# Shaping a nanobody against a PemK/MazF family toxin

The target is a PemK/MazF family toxin from a type II toxin-antitoxin system of Chryseobacterium.

Target sequence: MSFKRGQIIYHNFILPDKSESDLHPVIILSNESVTDICEMYVGLMITSSDRYAEDLFTFELEEKMILNNKLNKENRFVRLQLIAYFSCKTAQSDVKGTVKDIYMDLILDTQRERVFNEEI

The site combines a helical surface with a neighboring strand and loops. The binder is a nanobody of 119 residues, whose variable loops are called CDR1, CDR2 and CDR3.

Starting nanobody: QVQLVESGGGLVQAGGSLRLSCAASGYTSAIQLMGWYRQAPGKERELVAGILVRSGNTYYADSVKGRFTISRDNAKNTVYLQMNSLKPEDTAVYYCAALVYIRGNKWYWGQGTQVTVSS

Modelled complex:
């Protein structure tokens, strides 16, 4: 099964200051060519912790932005700098929702501006 | 603070056209997304069309694609929705919306403008 950009799945995510992984929802950013050619995904971590709700690198993911939403309502903060890559072999097949295209574009624009743009 | 003022609604016969306008004022430099939502009686508010301010990329609901066009006049901070080939199903209150970044996401909404399409 192949996941697409905007789909949310659960996957282990290793936190920067921990040697252990925790299971988190992840939004798939990578396109199908990355998956078809490299057999991998690139995604962003979603967290339930509101500790980071107002920091510069958090995008609030609202229920209206997600089609067929099966996420726990508490998982609503996209961590724009917490990028993961992972193998197709380890990815779960259960899709927890799909972020609508306009909001995927907005997330990517925000990430570029806040994480990668030096002129902030 | 961002303030949004819609205009251009009204009564029109099926097959006709209307053009909605939404003027933004206040702290408009932080607006990232502007768009139009609509709400028919007894239904949830739905996204009709949106435009990303930085890239100019547009989005349309399937039900309006090919009939409606969103555009933006950057100099006037005004967004337009050209609605062609109108159907009775398009009858709703249309709301302008803006998403700005201040401390996280902040949504601003207009007061709404009624569009009524008679058969």
């Amino acid at each position: 099964m192949s996941f697409k950009r905007g789909q949310i799945i659960y996957h282990n995510f290793i936190l920067p200051d921990k040697s252990e992984s925790d299971l988190h929802p992840v939004i798939i950013l990578s396109n199908e060519s990355v998956t078809d050619i490299c057999e991998m995904y690139v995604g962003l971590m979603i967290t339930s912790s509101d500790r980071y709700a107002e920091d510069l690198f958090t995008f609030e993911l609202e229920e209206k932005m997600i089609l067929n939403n099966k996420l726990n309502k508490e998982n609503r903060f996209v961590r724009l700098q917490l990028i993961a890559y992972f193998s197709c072999k380890t990815a779960q097949s259960d899709v927890k929702g799909t972020v609508k295209d306009i909001y995927m574009d907005l997330i990517l624009d925000t990430q570029r501006e806040r994480v990668f743009n030096e002129e902030i | 603070q961002v303030q949004l003022v819609e205009s251009g609604g009204g009564l029109v016969q099926a097959g006709g056209s209307l053009r909605l306008s939404c003027a933004a004022s206040g702290y408009t430099s932080a607006i990232q997304l502007m768009g139009w939502y609509r709400q028919a009686p007894g239904k949830e508010r739905e996204l009709v069309a949106g435009i990303l301010v930085r890239s100019g990329n547009t989005y349309y609901a399937d039900s309006v694609k090919g009939r409606f066009t969103i555009s933006r006049d950057n100099a006037k901070n005004t967004v337009y929705l050209q609605m062609n080939s109108l159907k009775p199903e398009d009858t709703a209150v249309y709301y302008c919306a803006a998403l700005v970044y201040i401390r996280g996401n902040k949504w601003y909404w207009g007061q709404g403008t009624q569009v009524t399409v008679s058969s």

Residues are numbered sequentially along each chain, without an antibody numbering scheme. On the target, the site draws on the stretches from E54 to M65 and from D101 to R114. All structures here are computed, and every outcome is judged from the predicted interface rather than measured.

## The helical surface and its borders

Step 1 replaces L with V at binder position 33 and L with D at position 99. In CDR1, L33 rests against target I102, while L99 in CDR3 grazes target L106. As modeled, the pair appears to impair binding severely. No reliable placement emerges for the variant. A carboxylate beside a target leucine may be costly, but so may the shorter side chain at 33.

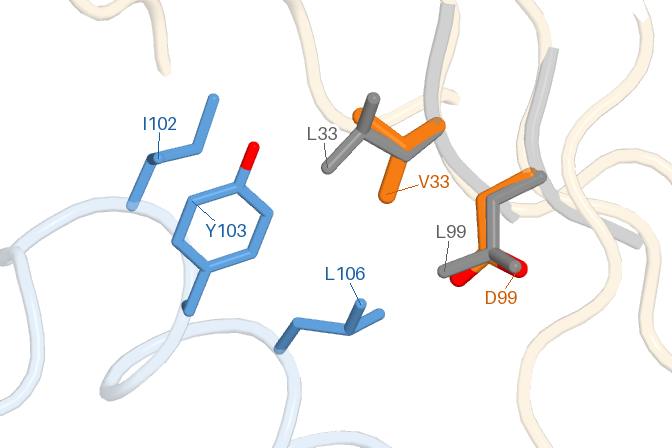
L to V at 33 and L to D at 99, overlaid on the earlier pose, with old side chains gray, new ones orange and target I102, Y103 and L106 blue. Each close-up shows one of several predicted models, with close polar atoms joined by dashes; the text goes by what most predictions agree on, which may be fewer bonds.

Step 2 changes R to M at position 54 in CDR2. The arginine forms a salt bridge with target E113 but lies near the like charge of target R112. Predicted affinity probably stays level with that of the current lead, still the starting design, which is retained. Methionine lies against target D109 and E113. Losing an attraction and a repulsion together plausibly evens out.

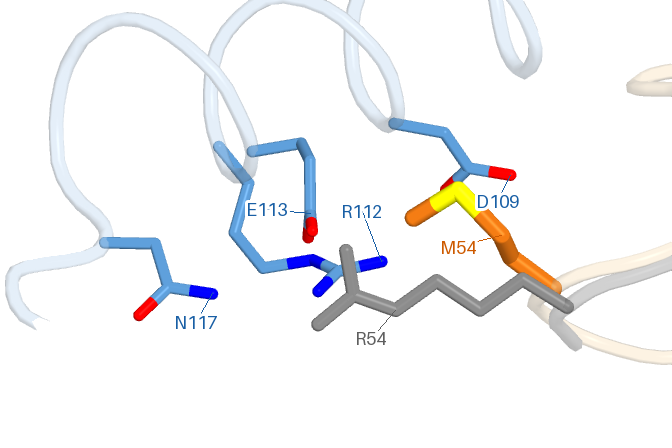
R to M at 54, with target D109, R112 and E113.

Step 3 combines R to K at position 54 with N to V at position 105 in CDR3. Binder R54 pairs with target E113, and binder N105 touches target E60 and hydrogen-bonds to its backbone. In the computed complex, this is an affinity-reducing change. The variant's position is uncertain. Valine's side chain cannot hydrogen-bond, which may matter, although lysine could share the blame.

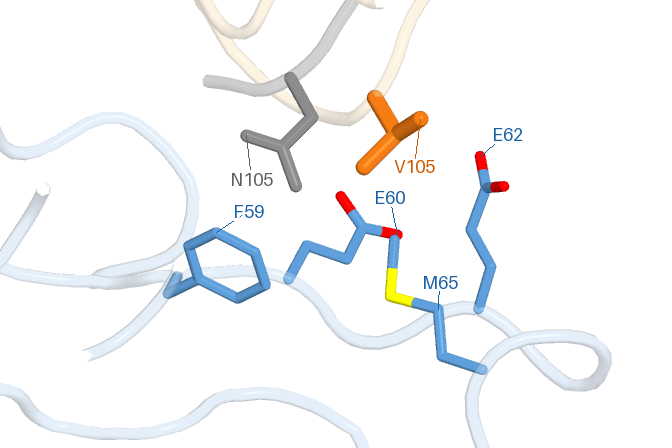
N to V at 105, with target F59, E60 and E62.

Step 4 changes Y to L at position 101 in CDR3, where the tyrosine leans on target R114. With leucine installed, the nanobody is expected to prove a superior binder, and it becomes the current lead. The leucine meets target F59, L106 and T110, and a backbone hydrogen bond links it to target R114. A smaller nonpolar side chain seems to fit this partly hydrophobic patch more easily.

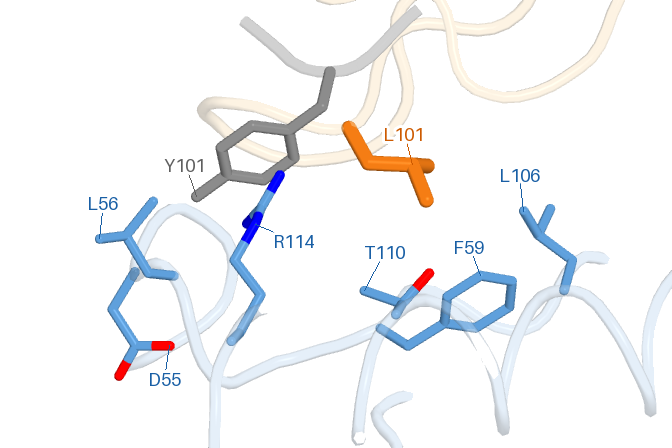
Y to L at 101, with target F59, L106, T110 and R114.

Step 5 introduces Q to M at position 32 in CDR1 and L to N at position 99. Both old residues brush target L106, and the glutamine also skims target E113. Modeled engagement likely intensifies, and both replacements are carried forward. Binder M32 now lies against target D109, while binder N99 and L33 meet target L106 and framework L47 meets target I102. Binder L101 trades target F59, L106 and the R114 hydrogen bond for target E113. The gain may reflect this wider resettling, and neither replacement can claim it alone.

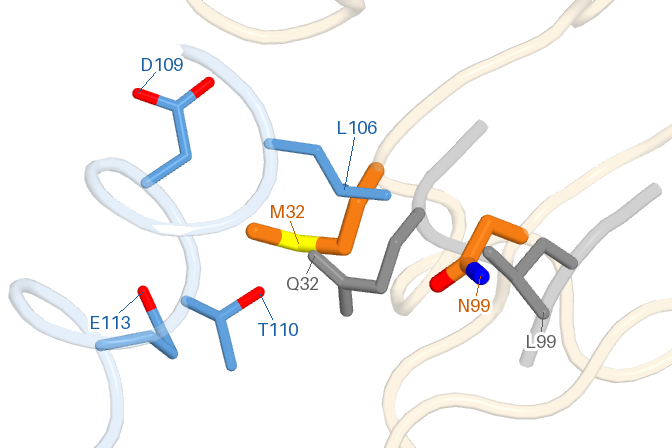
Q to M at 32 and L to N at 99, with target L106, D109 and E113.

## CDR2 and the middle of CDR3

Step 6 changes G to P at position 50 and L to E at position 52, both in CDR2. The glycine just reaches target I102, and the leucine covers target D105 and L106. The modeled pair appears to weaken binding greatly, and no dependable complex results. Proline may distort the backbone, while glutamate would put negative charge beside target D105.

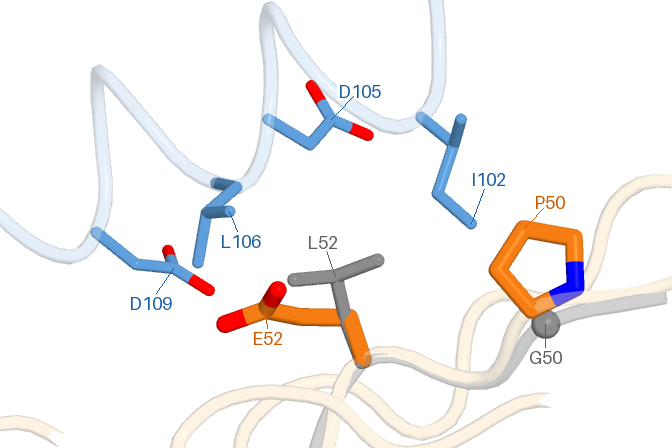
G to P at 50 and L to E at 52, overlaid on the earlier pose beside target I102, D105 and L106.

Step 7 makes the replacements G to R at position 50 and G to T at position 104. The former glycine lightly touches target I102, the latter target T58 and R114. Computed affinity probably sinks far below that of the current lead. The variant cannot be placed with confidence, so crowding at either position is only a possible explanation.

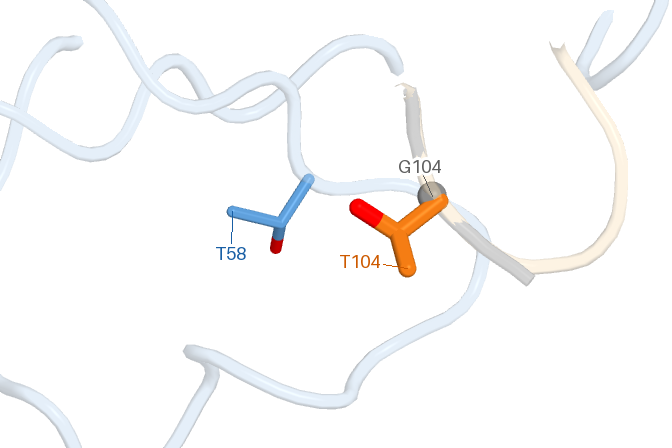
G to T at 104, overlaid on the earlier pose beside target T58.

Step 8 changes I to R at the binder's own position 102, which has a backbone hydrogen bond to target R114. This is predicted to be an affinity-neutral change, and it is not kept. The hydrogen bond persists, while binder R54 comes near target R112. Because position 102 interacts through backbone, its side chain may matter little.

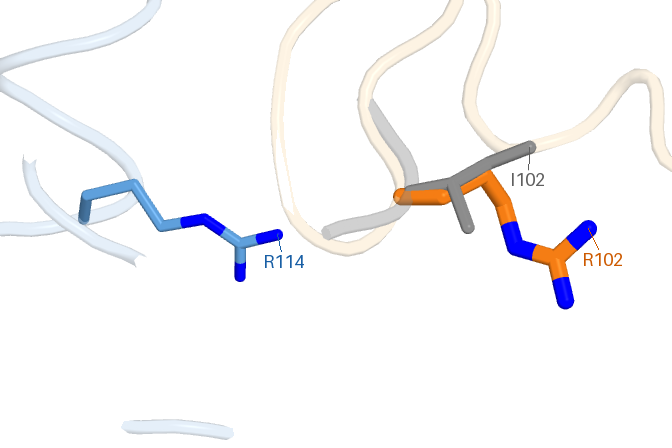
I to R at binder position 102, with target R114.

Step 9 pairs L to I at position 52 with N to K at position 57, also in CDR2. The leucine sits on target D105 and L106, whereas the asparagine has no lasting contact. With these installed, the nanobody is predicted to be a stronger binder, and it becomes the current lead. Isoleucine adds target I102 to the leucine's contacts, and lysine just reaches target D105. In CDR3, R103 settles against target E54 and G104 gains a backbone-to-backbone hydrogen bond with target D55, while binder I102 loses its bond to target R114. Fuller nonpolar packing and a positive charge near an aspartate could both contribute.

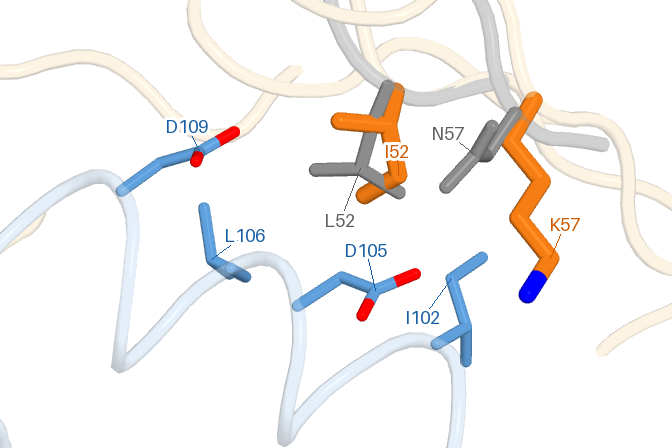
L to I at 52 and N to K at 57, with target I102, D105 and L106.

## The nonpolar patch and the acidic loop

Step 10 changes L to E at position 33 and G to N at position 104. The leucine covers target I102 and L106, and the glycine bonds to the backbone of target D55. Predicted engagement likely fades sharply, leaving no trustworthy arrangement. A charge probably suits the nonpolar patch poorly, and asparagine may disturb a loop shape that glycine allows.

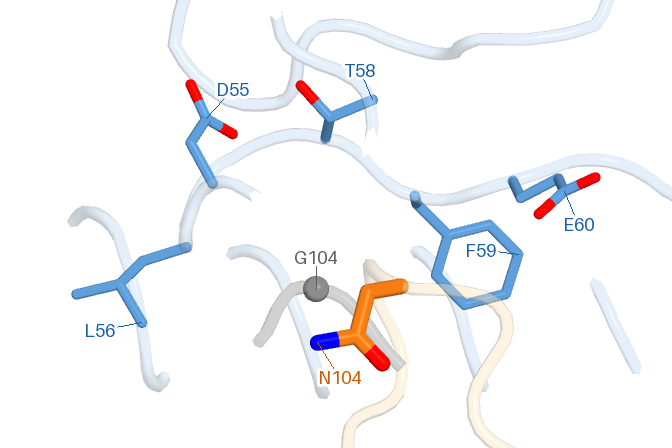
G to N at 104, overlaid on the earlier pose beside target D55, L56 and T58.

Step 11 introduces I to N at position 52 and Y to L at position 59. The isoleucine spans target I102, D105 and L106. The tyrosine lies along target D101, I102 and D105, hydrogen-bonding to the last. As modeled, the pair appears to impair binding heavily, and the pose is unresolved. Lost hydrophobic surface at 52, or the missing ring and hydroxyl at 59, could be responsible.

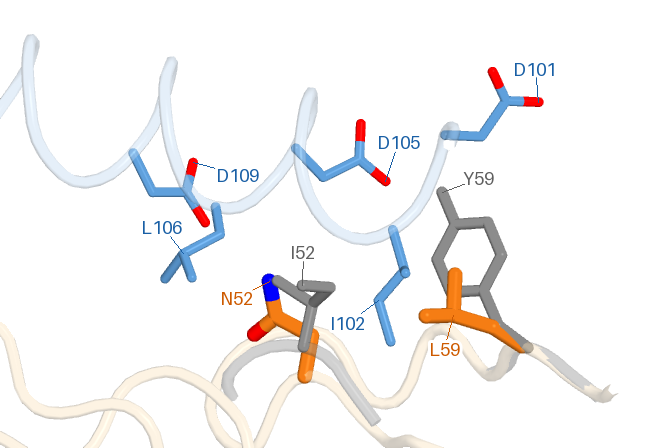
I to N at 52 and Y to L at 59, overlaid on the earlier pose beside target D101, I102, D105 and L106.

Step 12 changes L to I at position 33, which contacts target I102 and L106, and L to K at position 101, which contacts target E113 and R114. Predicted affinity probably falls far below that of the current lead. No convincing complex is available to explain why. Lysine may be repelled by target R114, or isoleucine's branching may fit position 33 poorly.

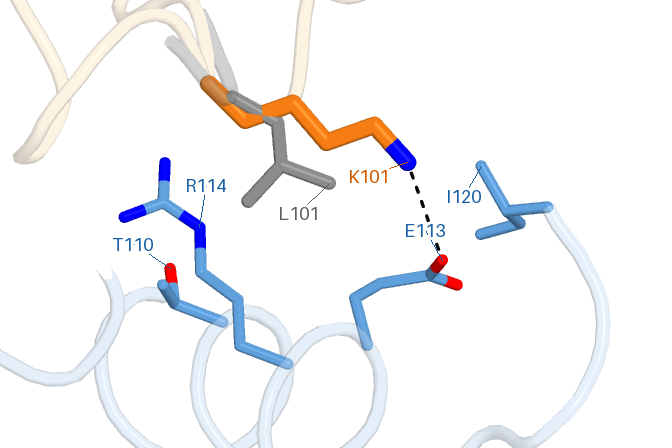
L to K at 101, with target T110, E113 and R114.

Step 13 combines Y to W at position 59 with G to L at position 104. The old residues hydrogen-bond to target D105 and D55, respectively. In the computed complex, this is a strongly affinity-reducing change. Tryptophan keeps only target I102, leucine presses on target E54 and T58, and both hydrogen bonds vanish. Binder L47, R54 and R103 also lose packing, suggesting that the added bulk unseats the interface.

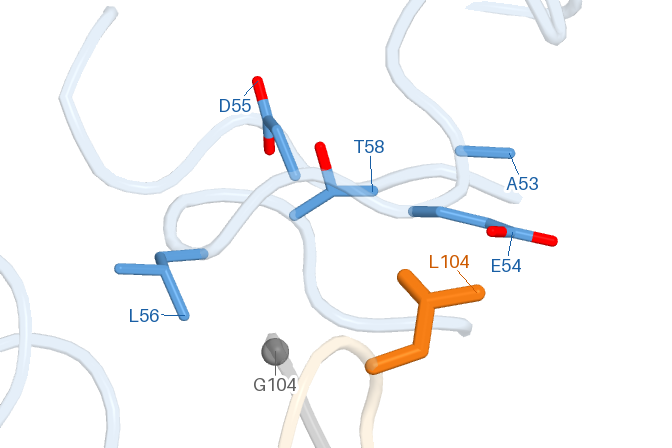
G to L at 104, with target E54, D55 and T58.

## CDR3 along the strand and its flanks

Step 14 changes N to W at position 105, where the asparagine now rests on target F59. With tryptophan installed, the nanobody is expected to prove a much inferior binder. The ring only skims target T58, F59 and E60. Binder M32 gains target L106, but binder I52 loses target I102 and binder R103 loses its backbone hydrogen bond to target R114. The position apparently cannot accommodate so large a group.

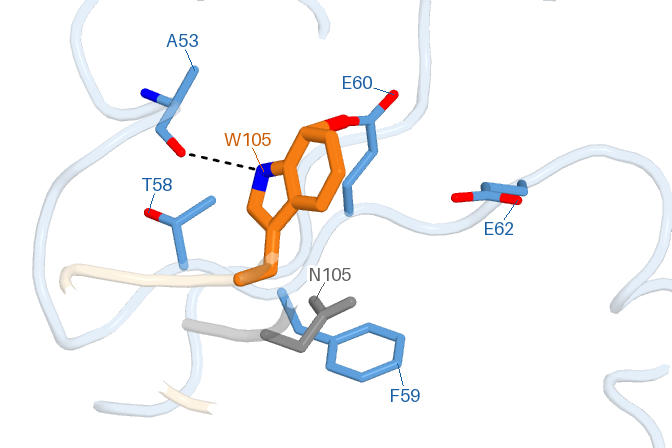
N to W at 105, with target T58, F59 and E60.

Step 15 makes the replacements N to Q at position 105 and W to Q at position 107. The asparagine touches target F59, and the tryptophan spreads over target K64, M65 and Y103. Modeled engagement likely fades substantially. Binder Q105 reaches target F59 and L106, and binder Q107 hydrogen-bonds to target K64, but binder Y37 and I52 lose packing. The new polar bond probably cannot replace a broad aromatic surface, though the effect at 107 is not isolated.

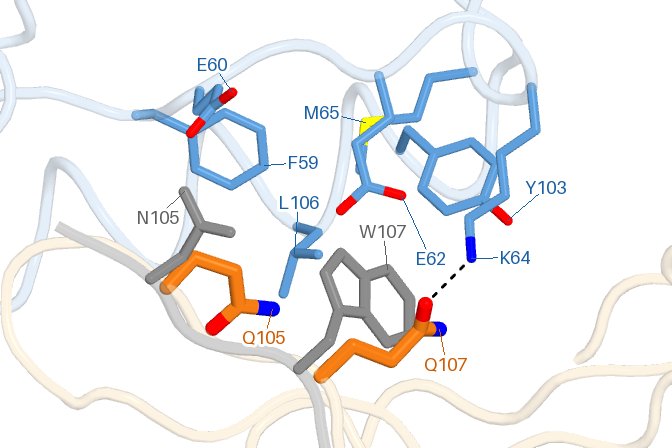
N to Q at 105 and W to Q at 107, with target F59, K64, M65 and Y103.

Step 16 changes I to A at position 52 and R to Q at position 103. The isoleucine covers target I102, D105 and L106, and the arginine forms a salt bridge with target E54. Computed affinity probably drops far below that of the current lead. Alanine merely grazes target D109, glutamine retains only the backbone bond to target R114, and binder G104 loses its bond to target D55. The pair seems to loosen the hold on both helix and loop.

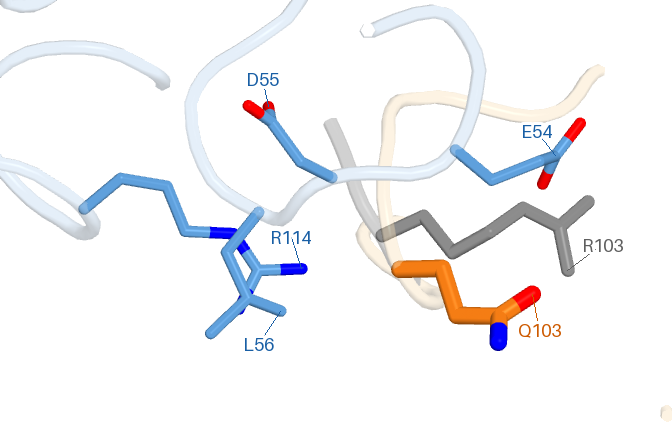
R to Q at 103, with target E54, D55 and R114.

## The interface as a whole

The best design is the lead from step 9, predicted to bind far better than the start and modeled with a confident interface. It carries Q to M at 32, L to I at 52, N to K at 57, L to N at 99 and Y to L at 101.

Final nanobody: QVQLVESGGGLVQAGGSLRLSCAASGYTSAIMLMGWYRQAPGKERELVAGIIVRSGKTYYADSVKGRFTISRDNAKNTVYLQMNSLKPEDTAVYYCAANVLIRGNKWYWGQGTQVTVSS

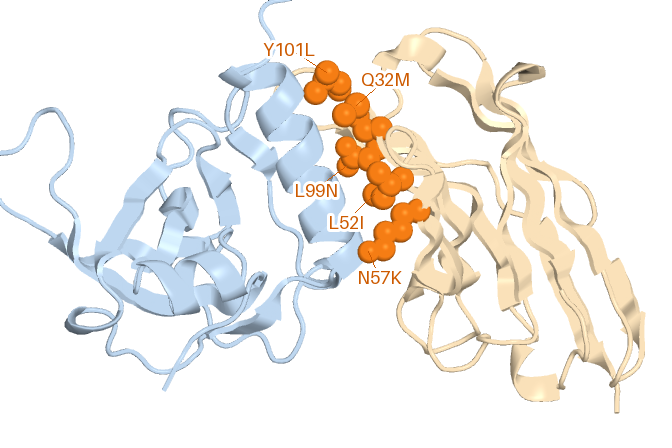
The whole final complex, with the target pale blue, the binder pale orange and side chains that differ from the start as orange spheres.

The predictions favor nonpolar cover over target I102 and L106, supplied by binder L33, L47 and I52, with binder Y59 adding a ring and a hydrogen bond to target D105. Binder M32 and N99, favored as a pair, extend the packing along the helix, and leucine is preferred to tyrosine at binder position 101. Across the site, the favored CDR3 offers a positive R103 to target E54, a glycine at 104 to the backbone of target D55, a compact N105 to target F59 and an aromatic W107 to target K64, M65 and Y103. The binder tolerates methionine at 54 and arginine at 102 without predicted gain.

The predictions disfavor tryptophan at binder position 105. They also argue against acidic residues at 33, 52 or 99, a small or polar residue at 52, lysine at 101, replacing either glycine at 50 or 104, and giving up Y59, R103 or W107, although these cautions all rest on paired replacements.